Q: One residue stands out on this target: a tryptophan on a strand, offering a broad aromatic surface that the starting nanobody meets with CDR1, CDR3 and its framework. The target is a DUF1579 domain-containing protein from Alphaproteobacteria, and the sequence may be one domain of it.
Target: MQSATQAFEKLKSLTGTWRGSSPYGKDIRLTYEVTGNDSALIERYRHYWHGKLMDEEMVTLYHLSGEDLVLTHYCTLGNQPKMRAMLDVADDVIFEYVGASNLTHPDALKMTGVAFHFIDEDRITQTWKWDGEKKYVRPENRSDDFDDIPDSGEGVDTFTLTRVRE
Starting nanobody: QVQLQESGGGLVQPGGSLRLSCIASGRTSIIDTMGWFRQVPGKERTFVSGIGLRRGSTYYVNSVKGRFTISRDRAKNTVYLQMNSLKPEDTAVYYCAASRPMSDQLYWGQGTQVTVSS

Computed backbone of the complex, before any changes:
């Protein structure tokens, strides 16, 4: 059990730069900064192959709203999922979907969850969930033009990040 | 699952050309980038070229700029590598790779051999 304020303080402890990489030059970089006169935390996500940005950066803003900790995610899919922290867990910060801006259809492909697992001061994992149908993503935000291949339902990705100390 | 299938490798003389293809299938809905790596025996796979699938932005290692062109066919979910002015040092197994933004993994094809020999 934790309060929204306690969960938000855990997220603020992430301030700085974090990296995840693979032996083939894939490099995930996140930065966290407090903004809004200490009222919000901004996360910037960048994904590289050998120093080349793979896609545009994504942004997530976290803040308190009453007794809730909430986020809005600014996605390369062209929609903005909103999520609320589940406070009935003590150590992890886990968000679940509550809605989104700019969906063309309720079943459009979108991010539907994120979870932070704190291994220690310098190591975390992030787990992202997505769900929905590619055909309801606007054409300019799709990665391909396939509509006929069954590509629906829930997916999950996890990655491990290490703090960059300078 | 994402599956990648390469084709188009072969034997060619220096100065020649080949076109590689890579077809992606399976759960491809959030793949954001595809590209090509190559490997010579006894060495690690190295990046050759990549393409961002939404905007078509392309990336090349310096040793192939001006000679190799990456492109895609969105309707067939296929990425191509046009290799011109081939040199013996381009001899390698070429692997197609794909990336999802929220994963630290790459998905790989099985590779196709390119041999440039005089």
């Amino acid at each position: 059990m934790q309060s929204a304020t306690q969960a938000f303080e855990k997220l603020k402890s992430l301030t700085g730069t974090w990296r995840g990489s693979s032996p083939y030059g894939k490099d995930i970089r996140l930065t966290y900064e407090v903004t809004g006169n200490d009222s919000a935390l901004i996360e910037r996500y960048r994904h590289y192959w050998h120093g080349k940005l793979m896609d545009e950066e994504m942004v997530t803003l976290y803040h308190l709203s009453g007794e809730d900790l909430v986020l809005t995610h600014y996605c390369t899919l062209g929609n903005q999922p909103k999520m609320r922290a589940m406070l009935d867990v003590a150590d992890d910060v886990i968000f679940e979907y509550v809605g989104a801006s700019n969906l063309t259809h309720p079943d459009a492909l979108k991010m539907t969850g994120v979870a932070f697992h704190f291994i220690d001061e310098d190591r975390i994992t992030q787990t992202w969930k997505w769900d929905g149908e590619k055909k309801y993503v606007r054409p300019e935000n799709r990665s391909d033009d396939f509509d006929d291949i069954p590509d629906s339902g829930e997916g999950v990705d996890t990655f491990t990040l290490t703090r960059v100390r300078e | 699952q994402v599956q990648l299938q390469e084709s188009g490798g072969g034997l060619v003389q220096p100065g020649g050309s080949l076109r590689l293809s890579c077809i992606a299938s399976g759960r491809t809905s959030i793949i954001d980038t595809m590209g090509w790596f190559r490997q010579v025996p006894g060495k690690e796979r190295t990046f050759v070229s990549g393409i961002g699938l939404r905007r078509g932005s392309t990336y090349y290692v310096n040793s192939v700029k001006g000679r190799f062109t990456i492109s895609r066919d969105r309707a067939k979910n296929t990425v191509y590598l046009q290799m011109n002015s081939l040199k013996p040092e381009d001899t390698a197994v070429y692997y197609c790779a794909a990336s999802r933004p929220m994963s630290d993994q790459l998905y790989w094809g099985q590779g196709t051999q390119v041999t440039v020999s005089s």
Where is that tryptophan, and how are the edits judged?

A: It is the target's Trp49, and residues in both chains are numbered sequentially. Near it lie more aromatic strand residues, a lysine, Lys26, and loops rich in Asp and Glu. Structures and outcomes alike are computed: a model's view of the interface, not an assay, settles each one. Every edit is made on the template, the best design so far.

Q: The first trial is in CDR3, where S103E swaps a small polar residue for a longer, acidic one. How does it fare?

A: S103E ranks far worse in silico, so the template stays as it is. Ser103 makes a backbone H-bond to the target's Lys26 and packs against its Asp157. With Glu, the model finds no placement it trusts. The larger side chain may not fit, and its negative charge is a poor neighbor for Asp157.

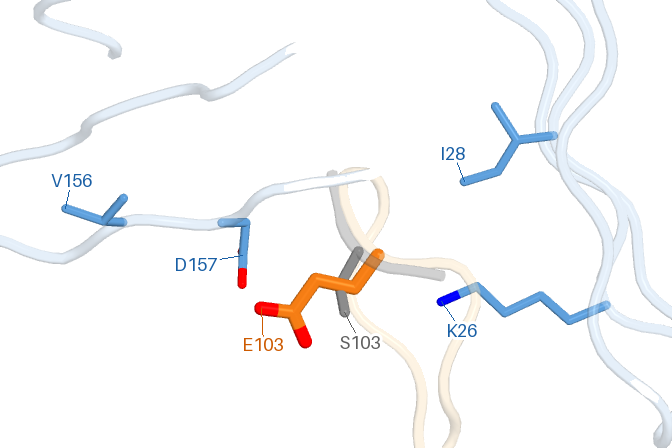
Binder edit S103E, old side chain gray and new one orange, laid onto the earlier design's pose beside the target's Lys26, Ile28, Val156 and Asp157 in blue. These views use one predicted model apiece and draw its polar contacts as dashes; the text goes by what most predictions agree on, which may be fewer bonds.

Q: In CDR1, D32H replaces an acid with an imidazole. What does that do?

A: The predicted effect of D32H is strongly negative, and the edit is dropped. Asp32 lies close to the target's Asp55, a pairing of like charges that His might have been expected to ease. Instead the predicted pose becomes unreliable. The contacts don't explain why.

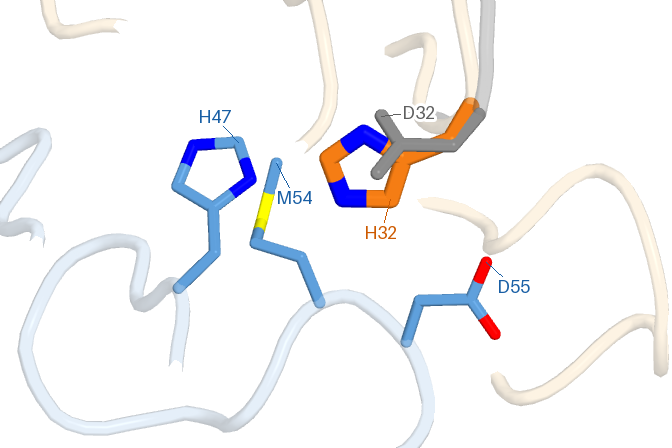
Binder edit D32H laid onto the earlier design's pose, near the target's His47, Met54 and Asp55.

Q: Also in CDR1, G26R puts a long, charged side chain where there was none. Does the template change?

A: No: G26R is a much poorer predicted binder. Gly26 only grazes the target's Ile149, and once Arg replaces it the model loses confidence in how the chains dock. A likely reason is that a bulky, charged group is hard to fit beside that greasy residue.

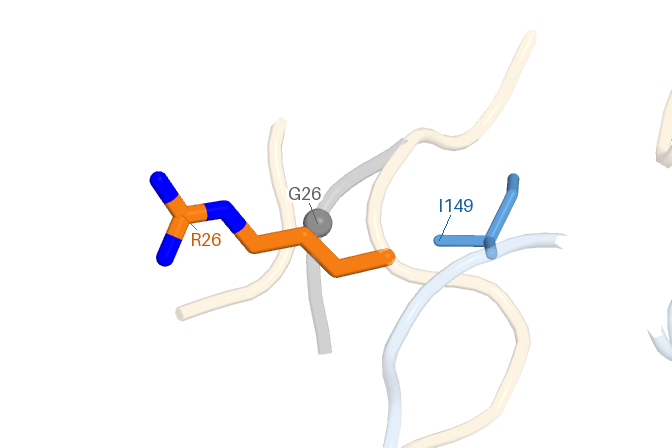
Binder edit G26R laid onto the earlier design's pose, near the target's Ile149.

Q: Back at position 32, D32A removes the charge and most of the side chain. What is predicted?

A: D32A underperforms in silico by a wide margin, and the template keeps Asp32. Ala takes away the like charge near the target's Asp55, yet no dependable pose results. Since both His and Ala fail here, easing that repulsion is evidently not enough, and the contacts leave Asp32's value unexplained.

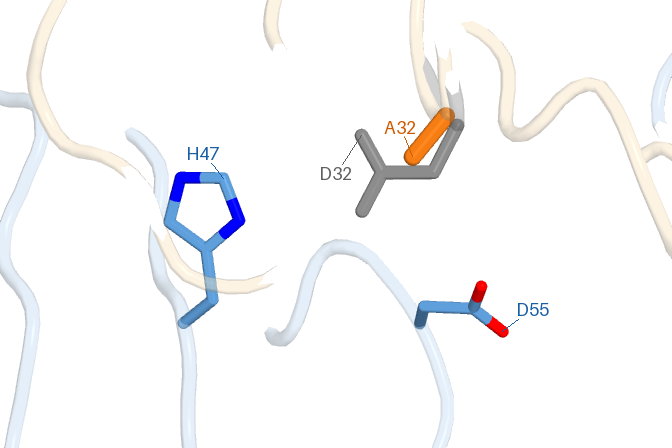
Binder edit D32A laid onto the earlier design's pose, near the target's His47 and Asp55.

Q: R100F, in CDR3, trades a positive charge for an aromatic ring. Which way does it go?

A: It ranks far worse, and Arg100 stays. That Arg forms a salt bridge with the target's Asp157, packs on its Trp130 and makes a backbone H-bond to its Lys26. Phe could in principle still meet the tryptophan but cannot pair with the acid, which probably contributes to the loss of a credible pose.

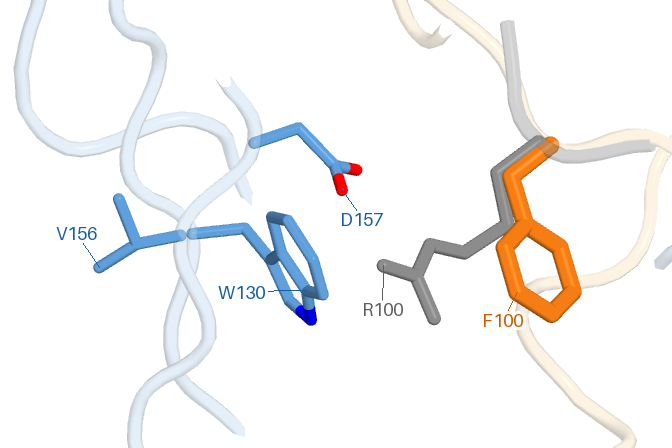
Binder edit R100F laid onto the earlier design's pose, near the target's Trp130, Val156 and Asp157.

Q: L106V, near the end of CDR3, is a gentler edit: one greasy side chain for a slightly smaller one. Is it tolerated?

A: Not in the prediction: L106V is a far poorer predicted binder and is not kept. Leu106 packs against the target's Lys26 and Trp49, whereas Val has only a slight contact with its Tyr24. Contacts from Arg27, Arg45 and Ser99 are lost as well. The shorter side chain may simply fill less of the space beside the tryptophan.

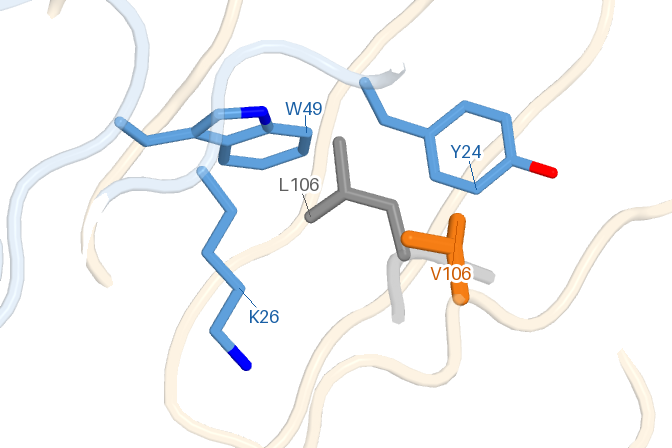
Binder edit L106V near the target's Tyr24, Lys26 and Trp49.

Q: M102Y, also in CDR3, replaces a flexible, greasy side chain with an aromatic one bearing a hydroxyl. What happens?

A: M102Y outperforms the template in silico and becomes the new template. Met102 already packs on the target's Tyr45, Met58, Trp128 and Phe159. Tyr keeps all four, adds Met111, and its backbone gains an H-bond to Tyr45. An aromatic ring plausibly suits this cluster of aromatic and methionine side chains.

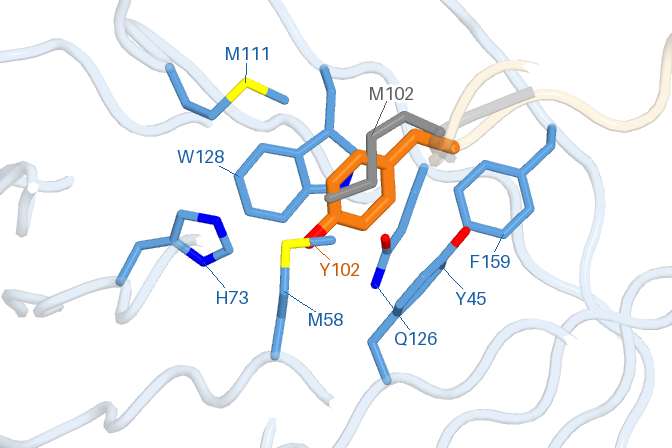
Binder edit M102Y near the target's Tyr45, Met58, His73, Met111, Gln126, Trp128 and Phe159.

Q: With Tyr102 in place, G35W puts the largest side chain at a CDR1 glycine. The outcome?

A: G35W ranks far worse than the template, which is unchanged. Gly35 makes only marginal contact with the target's Trp49. A second tryptophan might look like a stacking partner, but the model cannot place the complex with confidence. Lack of room is the likeliest reading.

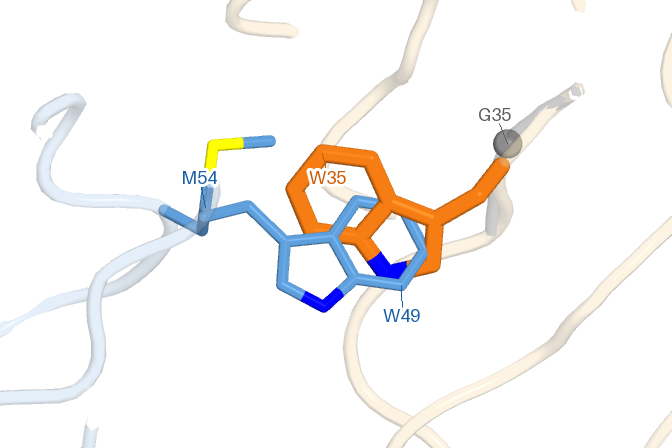
Binder edit G35W laid onto the earlier design's pose, near the target's Trp49 and Met54.

Q: G52F makes a similar kind of change in CDR2, from glycine to a large aromatic. Does it help?

A: The predicted effect is strongly negative, so Gly52 remains. It has just a light contact with the target's Met54, and with Phe no convincing pose is left. The ring probably needs more space than this spot offers.

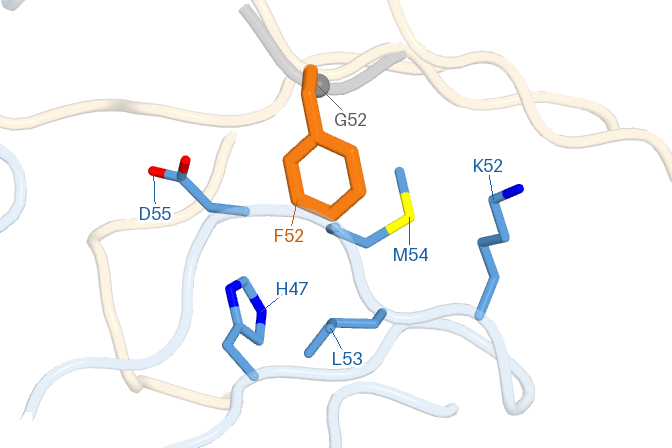
Binder edit G52F laid onto the earlier design's pose, near the target's His47, Lys52, Leu53, Met54 and Asp55.

Q: S103T returns to position 103, keeping the hydroxyl and adding only a methyl group. Is that small enough?

A: Apparently not: S103T underperforms heavily in silico and is set aside. Ser103 still offers its backbone H-bond to the target's Lys26 and its packing on Asp157, and Thr again leaves the model without a reliable pose. Thr adds no charge, so repulsion cannot be the whole story at this position. Tight space would fit both failures.

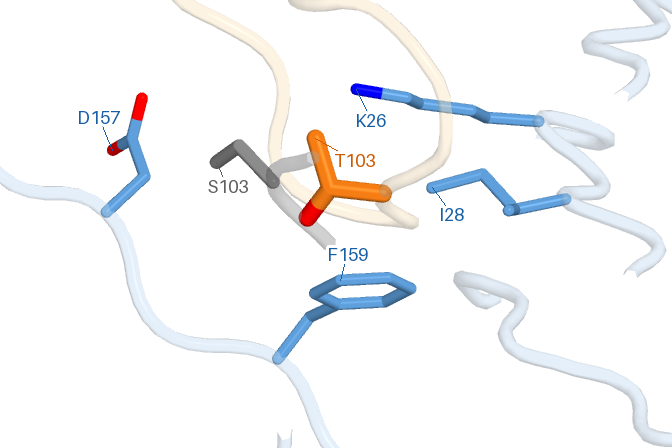
Binder edit S103T laid onto the earlier design's pose, near the target's Lys26, Ile28, Asp157 and Phe159.

Q: I30Y, in CDR1, swaps a branched greasy side chain for a larger aromatic. How does it compare?

A: I30Y ranks level with the template, so it is not carried forward. Ile30 packs on the target's Trp130; Tyr keeps that and adds Met111. Elsewhere, Tyr59 and Arg100 gain packing, while Arg55 loses its packing on Glu56 and Gln105 its backbone H-bond to Lys26. These gains and losses may roughly cancel.

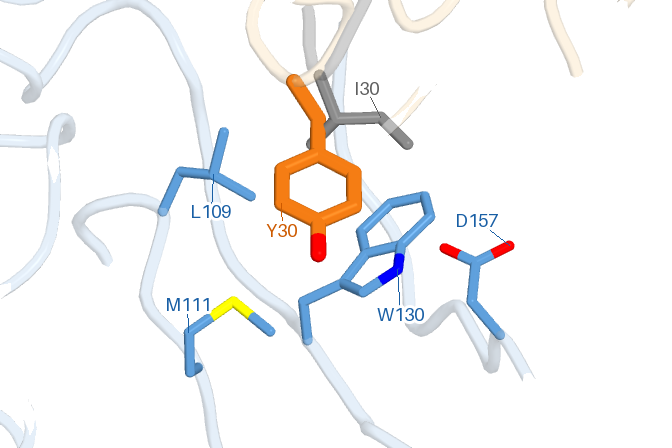
Binder edit I30Y near the target's Leu109, Met111, Trp130 and Asp157.

Q: L53M, in CDR2, exchanges one greasy side chain for a more flexible one. Any difference?

A: Essentially none is predicted, and the template keeps Leu53. Both Leu and Met pack on the target's Ser143, and Ile30 picks up contact with Leu109. The two side chains are similar in size and greasiness, which fits the even result.

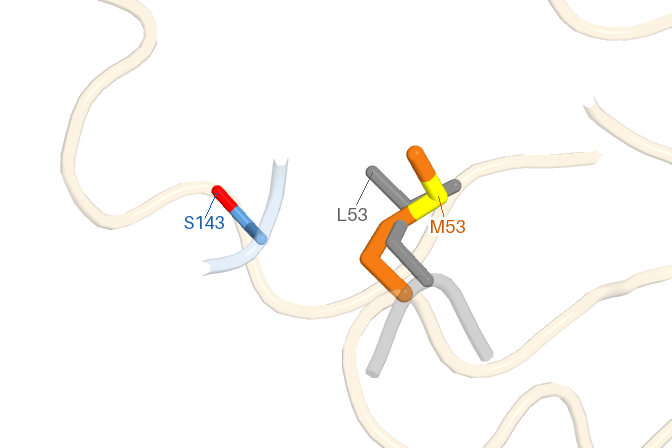
Binder edit L53M near the target's Ser143.

Q: Q105L, in CDR3, turns a polar side chain into a greasy one. What follows?

A: Q105L is a much poorer predicted binder, and Gln105 is retained. Its listed contact is a backbone H-bond to the target's Lys26, which a new side chain would not necessarily remove. Even so, the predicted pose is no longer trustworthy, and the contacts do not say why.

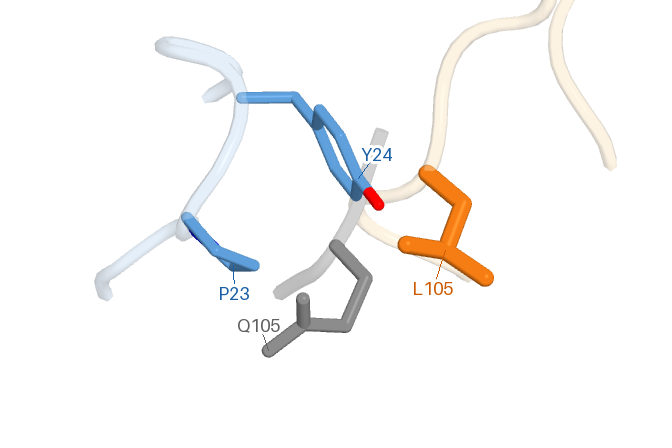
Binder edit Q105L near the target's Pro23 and Tyr24.

Q: S99L, at the start of CDR3, makes the same kind of switch from polar to greasy. Does it fare any differently?

A: No, S99L also ranks far worse, and Ser99 stays. Ser99 H-bonds to the target's Lys26 and His47 and packs on the lysine. Leu's side chain cannot H-bond and is bulkier, either of which could help explain why no secure pose emerges.

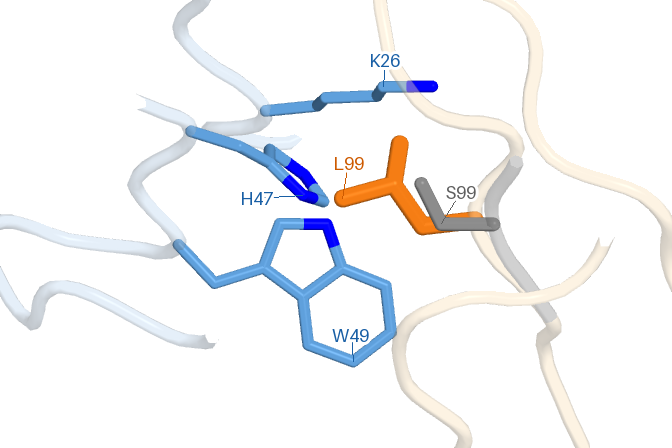
Binder edit S99L laid onto the earlier design's pose, near the target's Lys26, His47 and Trp49.

Q: D104G, in CDR3, strips away an acidic side chain altogether. What is the effect?

A: Strongly negative in the prediction, so Asp104 stays. It makes only light contact with several target residues, among them Lys26 and Phe159, and Gly holds no lasting contact. Thr28, Arg55 and Asn77 also lose interactions with the target's acidic loops or Phe146. Losing the side chain and its charge may matter, though such slight contacts hardly account for so large a drop.

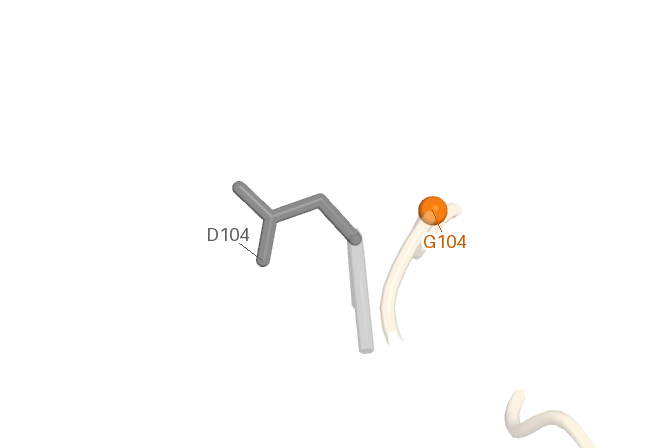
Binder edit D104G, with the old binder laid onto the new pose and no target residue close enough to be drawn.

Q: G35R tries a long, charged side chain at the CDR1 glycine. What is predicted?

A: G35R ranks far worse, and the template keeps Gly35. Beside the target's Trp49, Arg does no better than Trp did, and the model again has no pose it can stand behind. Two large side chains of different character both fail, which points to size as the likely problem.

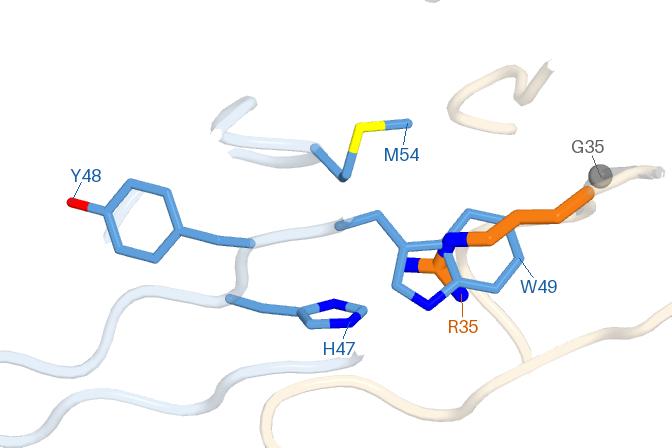
Binder edit G35R laid onto the earlier design's pose, near the target's His47, Tyr48, Trp49 and Met54.

Q: I30L revisits position 30, keeping the side chain greasy and equal in size but changing its branching. Does that matter?

A: It does in silico: I30L is a better predicted binder and becomes the template. Ile30 packs on the target's Trp130, while Leu reaches Leu77 and Met111 too. Nearby, Thr28 trades an H-bond to Asp144 for one to Lys134, and Ser29 moves its packing from Lys134 to Leu109 and Trp130. Leu's shape may suit this greasy patch better, since Tyr also reached Met111 without a gain.

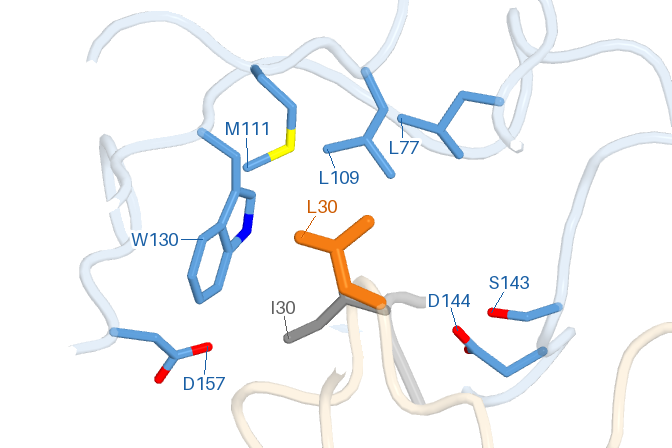
Binder edit I30L near the target's Leu77, Leu109, Met111, Trp130, Ser143, Asp144 and Asp157.

Q: Which design stands best, then?

A: The one carrying both M102Y and I30L, which is predicted to rank far better than the starting nanobody.
Best design: QVQLQESGGGLVQPGGSLRLSCIASGRTSLIDTMGWFRQVPGKERTFVSGIGLRRGSTYYVNSVKGRFTISRDRAKNTVYLQMNSLKPEDTAVYYCAASRPYSDQLYWGQGTQVTVSS

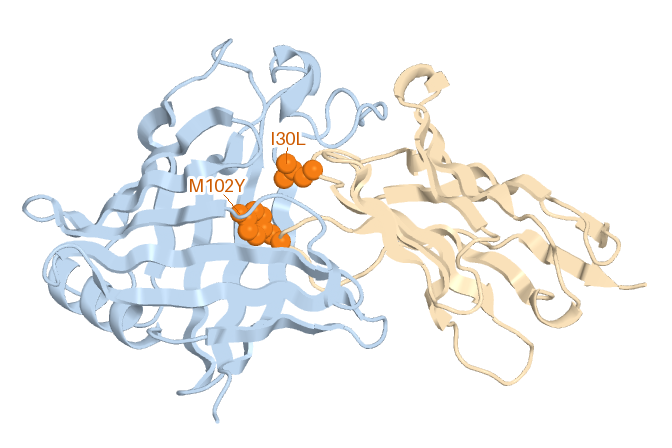
The whole final complex, target pale blue and binder pale orange, with the side chains that differ from the start as orange spheres.

Q: What does this target want from a binder?

A: The predictions favor a greasy and aromatic core framed by charge pairs. At position 102, Tyr beats Met against the target's Tyr45, Met58, Met111, Trp128 and Phe159. At position 30, Leu beats Ile and Tyr beside Leu77, Met111 and Trp130. Leu106 is worth keeping against Trp49, as the shorter Val fares badly.

Arg100 suits Asp157, and Phe is no substitute. Arg54 with Asp55, Arg55 with Glu56 and Arg74 with Asp145 follow the same logic, though no trial tests them.

In CDR3, positions 99 and 103 favor a small Ser: Leu fails at the first, Glu and even Thr at the second. Avoid large side chains at Gly26, Gly35 and Gly52; small replacements there remain untested. Asp32, Asp104 and Gln105 are also best left alone, although the contacts don't fully show why. Position 53 is more forgiving, with Leu and Met predicted to be equivalent.